The target was protein E6 from Dyoomikronpapillomavirus 1: MDFPTSIEGLCSELGIVAWHLQLNCIFCTCHLDIGDLCAFMHNGLKLKWIKSFPYAACHRCTLLQARVLAWRHQTRAAYAVTVEEDCGQPLGNIQIRCVVCTAILRPEDKLRHREHHRRFILAAGYWRGRCGHCWNTAL

The starting design was a 64-residue, three-helix minibinder: ESYEEIREKFEEFFDEFERRLMSSGPSGLSSSSKEEYSRLLEALDRYIERNGRSPDIFEELIEQ

Predicted complex (target, then binder):
């Protein structure tokens, strides 16, 4: 039996559509509503399987946990050139998540950091930045 | 404390200090604010552990 890591994969395995899927948040235990499911999918988050039962995270808990991660584990801030040197790869090849909402940054999001001279933030061993939606959100 | 109460306290804490956290990180906070934050983290960790989950589980959801 496969344990899908995405909501899309789970729906395919179960033969149902997303709005029929009943997932609980691993943090607050509340059911995810359709907005929570959409946010989880958009952010490319992975389902957690505990004793063959899948858990997700609601959007409110995702935002809280992202702030906690940044607060607890932030060690450096650096401009794009330093991030590239640290990773040994061009910026376009480095997967970077939004520090606020966890969305995977698109190429234009990474370019915006370079164009505006905005630093990326190293937290828990991974570089983080700002997606377009969270560009002006205080953390 | 319930999870909802802990979550609300974190949200209030971050709303109050988010500008400083953005510009200076944790080092820009007073020692009393750092103590309050540490206490809230401990409460959050205890709640998560009481429900049979690791405090680091969020990193697993984001592929770390």
């Amino acid at each position: 039996m496969d344990f899908p890591t995405s909501i899309e994969g789970l729906c395919s395995e179960l033969g149902i559509v997303a709005w029929h899927l009943q997932l609980n948040c691993i943090f607050c235990t509340c059911h995810l509503d359709i907005g929570d499911l959409c946010a989880f999918m958009h952010n490319g988050l992975k389902l957690k399987w505990i004793k063959s039962f899948p858990y997700a995270a609601c959007h409110r808990c995702t935002l809280l946990q992202a702030r906690v991660l940044a607060w607890r584990h932030q060690t450096r801030a650096a401009y794009a050139v330093t991030v590239e040197e640290d990773c040994g790869q061009p910026l376009g090849n480095i997967q970077i998540r939004c520090v606020v909402c966890t969305a995977i940054l698109r190429p234009e999001d990474k370019l915006r950091h370079r164009e505006h001279h905005r630093r990326f933030i190293l937290a828990a061993g991974y570089w983080r930045g700002r997606c377009g939606h969270c560009w002006n959100t205080a953390l | 404390e319930s999870y909802e109460e802990i979550r609300e306290k974190f949200e209030e804490f971050f709303d109050e200090f988010e500008r400083r956290l953005m510009s200076s990180g944790p080092s820009g906070l007073s020692s009393s604010s750092k103590e309050e934050y540490s206490r809230l983290l401990e409460a959050l960790d205890r709640y998560i552990e009481r429900n049979g989950r690791s405090p680091d589980i969020f990193e697993e959801l984001i592929e770390q």

The site centered on the target helix running from R60 to W71 and R72, with basic side chains around nonpolar ones such as L64, V68 and L69. Binder helices 1 and 2 lay against it, while helix 3 and the tail reached toward the target's F27, K46, K48 and R97. Every structure and every effect on binding described here came from computation, not experiment.

## Variant 1: L44I

Binder L44, in helix 2, only grazed the target's Q65 and V68. Introducing L44I was predicted to decrease affinity, and no reliable pose emerged. Isoleucine branches next to the backbone, which may have suited this helical position less well than leucine.

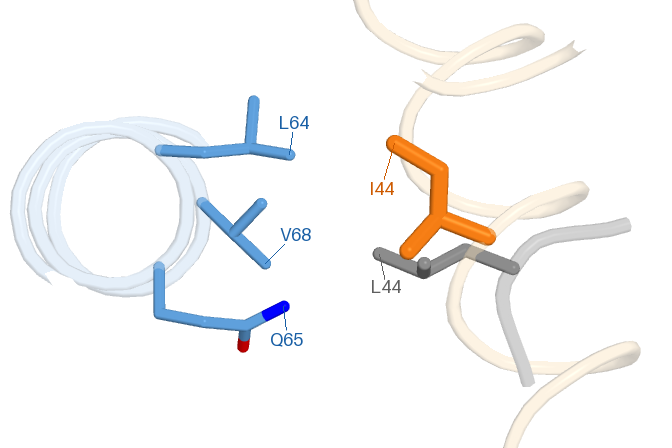
L44I near target L64, Q65 and V68, with the old side chain gray, the new one orange and target residues blue. Throughout, dashed lines are the polar contacts of just the one model drawn; the text counts only contacts that most of the models share.

## Variant 2: L61Y

Binder L61, in helix 3, made a backbone-to-backbone hydrogen bond with target K46. According to the model, L61Y weakened binding, leaving the pose uncertain. Tyrosine could form the same bond, so its bulk was the likelier problem.

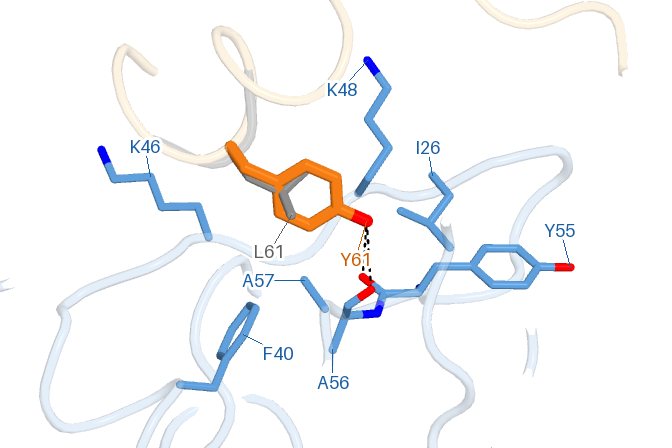
L61Y with target I26, F40, K46, K48 and Y55.

## Variant 3: E18N

Binder E18, in helix 1, rested against target A138. The E18N variant was predicted to perform on par with the current lead, still the starting design, and was not kept. Asparagine preserved that contact, while binder Y3 gained a hydrogen bond to target Q65 and binder R7 reached target C28. The charge at position 18 seemed dispensable here.

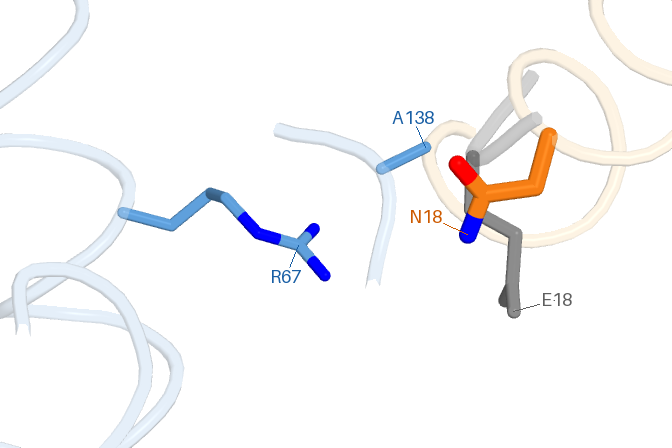
E18N near target R67 and A138, with the old binder overlaid on the new pose.

## Variant 4: Y3V

Binder Y3, at the start of helix 1, lay against the target's F27, C28 and C61. Introducing Y3V lowered the predicted affinity, and the model could not place the binder confidently. Valine was probably too short to cover the same patch.

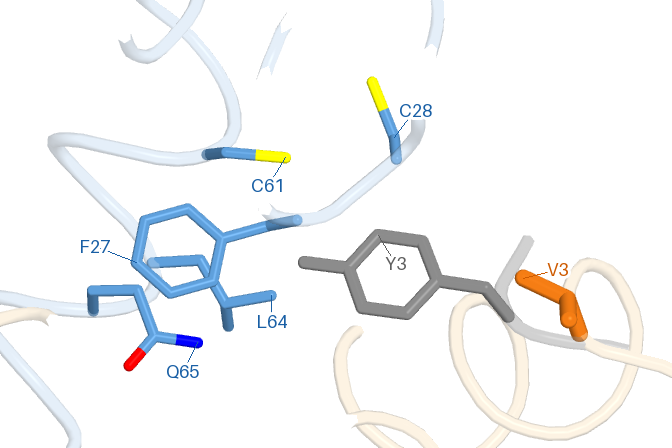
Y3V with target F27, C28, C61, L64 and Q65.

## Variant 5: E11S, L21I, L29N

In binder helix 1, E11 formed a salt bridge with target R60, and L21 had no consistent partner. The binder's loop residue L29 touched target W71. According to the model, E11S, L21I and L29N together reduced binding, with no dependable pose. Losing either the charge pair or the nonpolar contact could have been responsible.

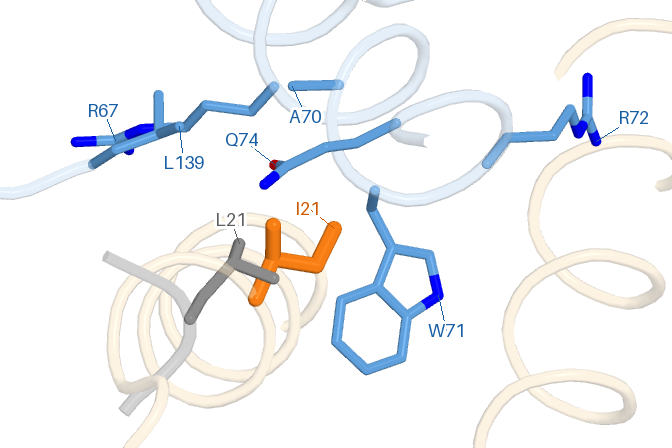
L21I near target R67, W71 and L139, with the variant overlaid on the earlier design's pose.

## Variant 6: E18M

E18M replaced the binder glutamate beside target A138 with methionine. This variant was predicted to perform worse than the current lead, and its pose was unresolved. Since asparagine had been tolerated, lost charge alone seemed an unlikely cause; the position may prefer a polar group.

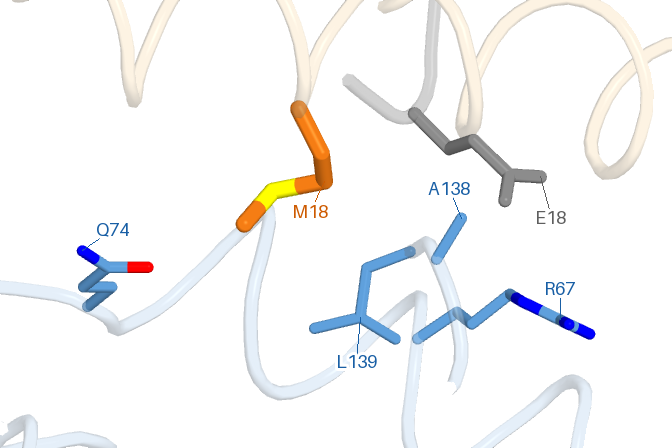
E18M with target R67, Q74, A138 and L139.

## Variant 7: E11Q, I57K, E60D

Binder E11 paired with target R60. In helix 3, binder I57 lay against the target's I26, F27 and K48, and binder E60 formed a salt bridge with that lysine. Introducing E11Q, I57K and E60D decreased the computed affinity and gave no trustworthy pose. Neutralizing one acid, shortening another and putting a positive charge near target K48 were all plausible costs.

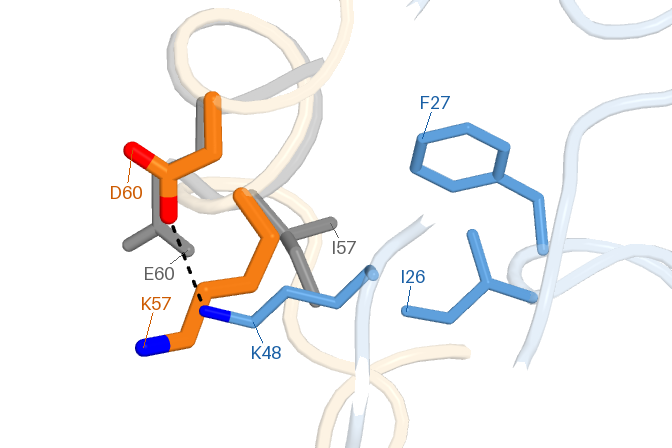
I57K and E60D with target I26, F27 and K48.

## Variant 8: L41D

Binder L41, in helix 2, leaned against target R72. According to the model, L41D increased binding, and this variant became the current lead. The aspartate formed a salt bridge with R72, which binder D45 had already engaged. Binder L44 also settled onto target V68, and binder L61 onto target F27. An acid probably complemented the arginine better than leucine had.

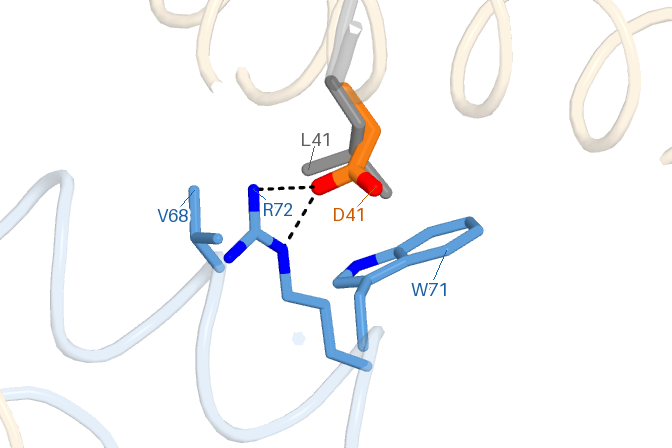
L41D with target V68, W71 and R72.

## Variant 9: P26K

Binder P26 sat in the loop after helix 1, without lasting target contact. The P26K variant was predicted to outperform the current lead and replaced it. The lysine found no steady partner either, but binder D15 gained a salt bridge with target R67, and binder Y47 a hydrogen bond to the backbone of target F27. Removing proline may have let the helices adjust, though no direct contact explained the gain.

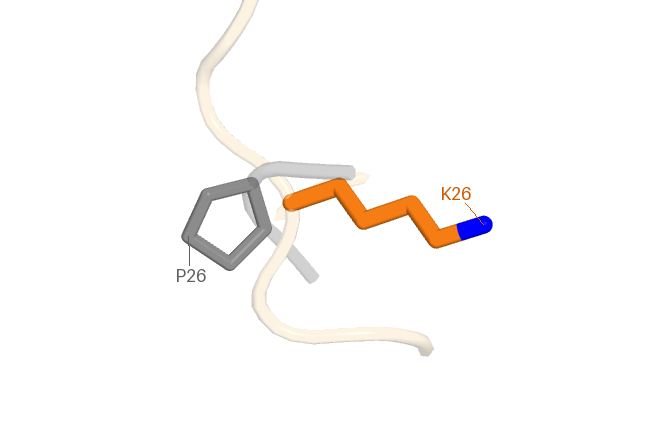
P26K, with no target residue close enough to be drawn.

## Variant 10: R7Q, F10L, E59L

Binder R7 touched the target's R60, C61 and L64, bringing two positive charges together. Binder F10 covered target L64 and V68, and binder E59 touched target L69. Introducing R7Q, F10L and E59L raised the predicted affinity, and all were carried forward. Q7 still met target R60 and L64, L10 kept only L64, and L59 reached both L69 and A124. Relief of repulsion and a better nonpolar match at 59 may both have helped, but neither was tested alone.

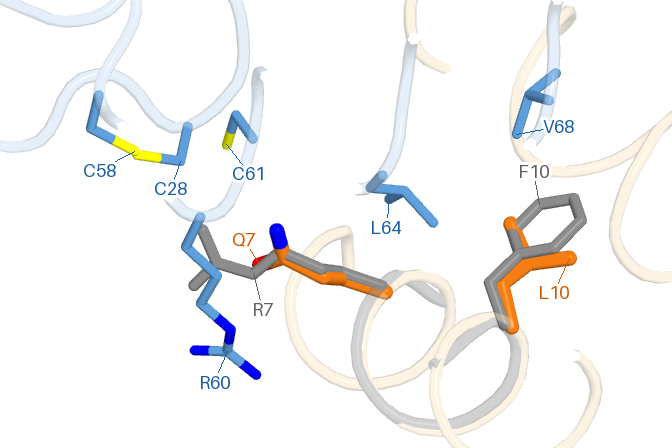
R7Q and F10L with target R60, C61, L64 and V68.

## Variant 11: Q7R, E18D, D41L

In the current lead, binder Q7 touched target R60 and L64, and binder D41 paired with target R72. Binder E18 now paired with target R67 and touched A138 and L139. According to the model, Q7R, E18D and D41L together decreased binding.

The repulsion with target R60 returned, and L41 touched target V68 and R72 without a salt bridge. D18 kept its bridge but lost target L139. Elsewhere, binder Y37 gained a hydrogen bond to target W71, while binder D15 and L44 lost their partners. The two reversions were the likeliest causes, though E18D could have contributed.

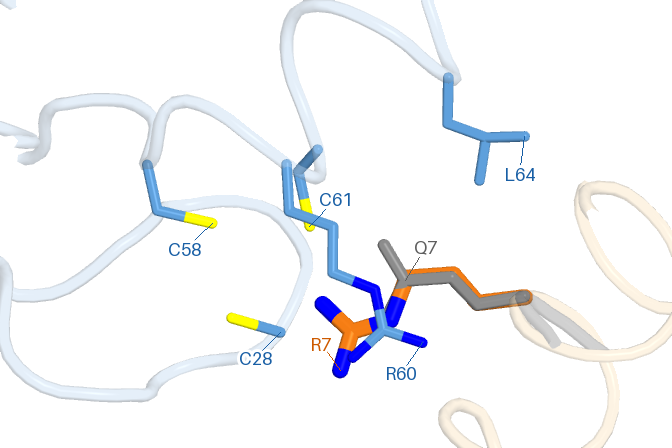
Q7R with target C28, R60, C61 and L64.

## Variant 12: Y3R, E11A, F13M

Along binder helix 1, Y3 covered the target's F27, C28 and C61, E11 paired with target R60, and F13 now touched target W71. The variant combining Y3R, E11A and F13M was predicted to perform far worse than the current lead, with no credible pose. Two aromatic rings and an acid went at once, so their separate costs remained unknown.

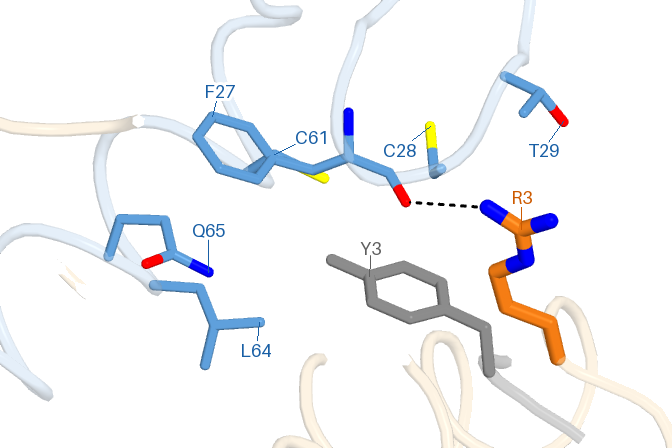
Y3R with target F27, C28, C61 and Q65.

## Variant 13: L44V

Binder L44 now rested on target V68. Introducing L44V sharply decreased the predicted affinity and left the binder's placement in doubt. Like isoleucine earlier, valine branches beside the backbone, which suggested that leucine's reach or helix preference mattered beyond simply being nonpolar.

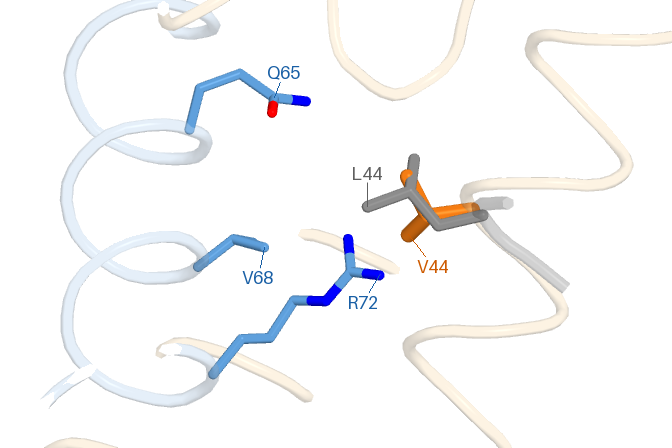
L44V with target Q65, V68 and R72.

## Variant 14: L29E, I62T, E63S

Binder L29 touched target W71. Binder I62 nestled against the target's L45, R97 and T102, with a backbone hydrogen bond to R97. In the tail, binder E63 now paired with target R97 and R128 and touched Y126. According to the model, L29E, I62T and E63S together weakened binding.

E29 hardly reached the tryptophan, T62 retained only its R97 contacts, and S63 merely brushed target K46 and R97. Binder Q64 picked up target Q95, while binder Y47 lost its hydrogen bond. Reduced nonpolar contact was one plausible cause among several.

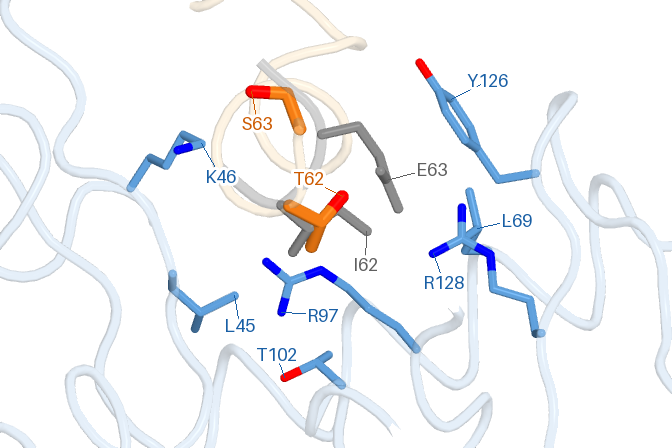
I62T and E63S with target L45, K46, R97, T102, Y126 and R128.

## Variant 15: L59V

Binder L59, in helix 3, contacted target L69 and A124. The L59V variant was predicted to perform about as well as the current lead and was not adopted. Valine only skimmed L69, suggesting that close packing here contributed little.

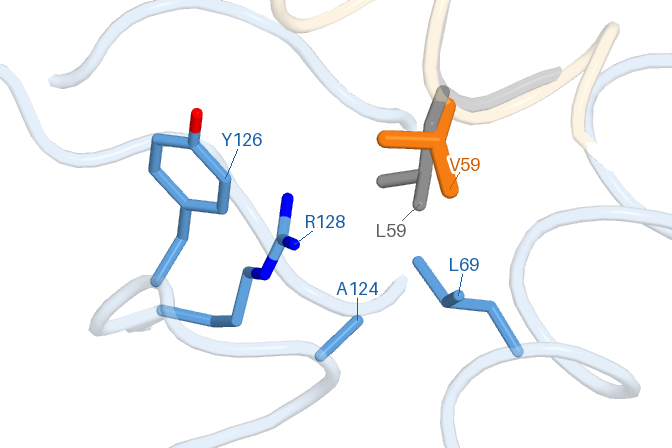
L59V with target L69, A124, Y126 and R128.

## Variant 16: Y37L

Binder Y37, in helix 2, lay against target W71. Introducing Y37L greatly reduced the computed affinity. Leucine still touched the tryptophan, but binder F13 and F17 no longer did, and binder Y47 lost its bond to the backbone of target F27. The tyrosine probably helped organize the aromatic cluster around W71.

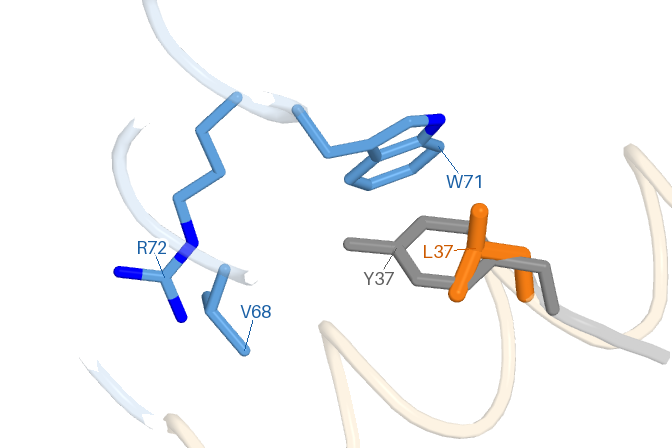
Y37L with target V68, W71 and R72.

## Variant 17: F13Q, L21R, E60R

Binder F13 touched target W71, binder L21 now touched target A138, and binder E60 paired with target K48. According to the model, F13Q, L21R and E60R together decreased binding severely. Q13 had no steady contact, and the new arginine at 60 put a like charge beside target K48. These changes probably outweighed a new hydrogen bond from binder R21 to the backbone of target L139.

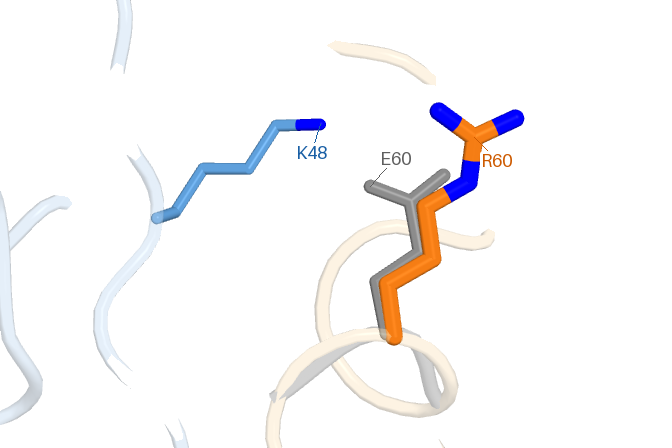
E60R with target K48.

## Variant 18: F17H

Binder F17, in helix 1, contacted target W71 and L139. The F17H variant was predicted to perform on par with the current lead, which stayed in place. Histidine kept W71 but lost L139, so a smaller, more polar ring apparently sufficed.

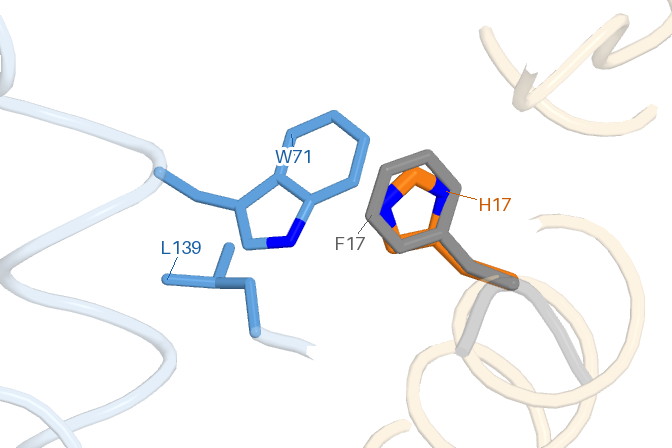
F17H with target W71 and L139.

## Variant 19: L21V, N51Q, E63G

Binder L21 touched target A138, and binder N51, in helix 2, had no regular partner. Binder E63 paired with target R97 and R128 and touched Y126. Introducing L21V, N51Q and E63G increased the predicted affinity, and all three were kept.

Neither V21 nor Q51 held a target contact, and G63 only brushed target K46. Binder Q64 now lay against target Y126, while binder L59 lost target A124. Glycine may have freed the tail, but the contacts did not readily explain the gain.

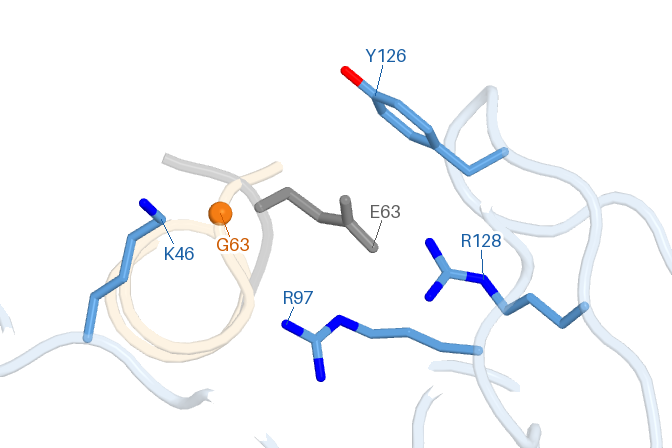
E63G with target K46, R97, Y126 and R128.

## What the predictions favored

Variant 19 was the best overall, with a confidently modelled interface and far better predicted binding than the start. It carried R7Q, F10L, L21V, P26K, L41D, N51Q, E59L and E63G.

Its sequence was: ESYEEIQEKLEEFFDEFERRVMSSGKSGLSSSSKEEYSRLDEALDRYIERQGRSPDIFLELIGQ

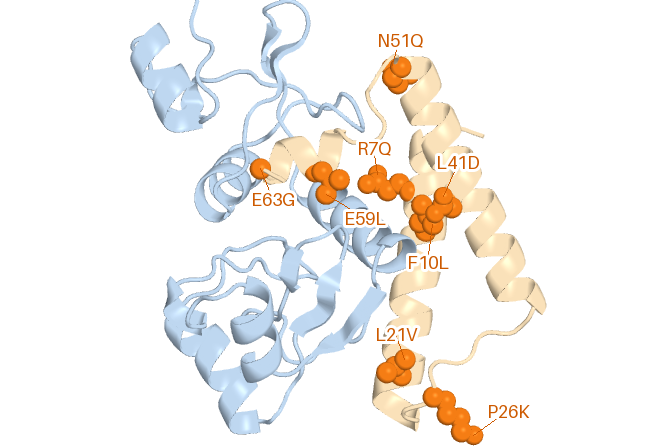
The final complex, with the target pale blue, the binder pale orange and side chains that differ from the start as orange spheres.

The predictions favored aromatic and nonpolar cover for the target's exposed hydrophobic surface. Binder Y37 met target W71 alongside F13, F14, F17 and L29, while binder Y3 covered target F27, C28 and C61. Leucine was preferred at binder positions 44 and 61. Binder I57, F58 and I62 supplied further nonpolar contact, though none was tested alone.

The target's basic residues were generally best met with acids: binder D41 and D45 at R72, E11 at R60, D15 and E18 at R67, and E60 at K48. Only D41 showed its benefit in a single edit, and not every salt bridge was needed, since the best design gave up those of binder E63. Binder positions 17 and 59 tolerated smaller side chains.

The predictions argued against losing the tyrosines at binder positions 3 and 37, β-branching at 44, a bulky ring at 61 and methionine at 18. On the less direct evidence of combined edits, they also disfavored positive charges facing target R60 or K48.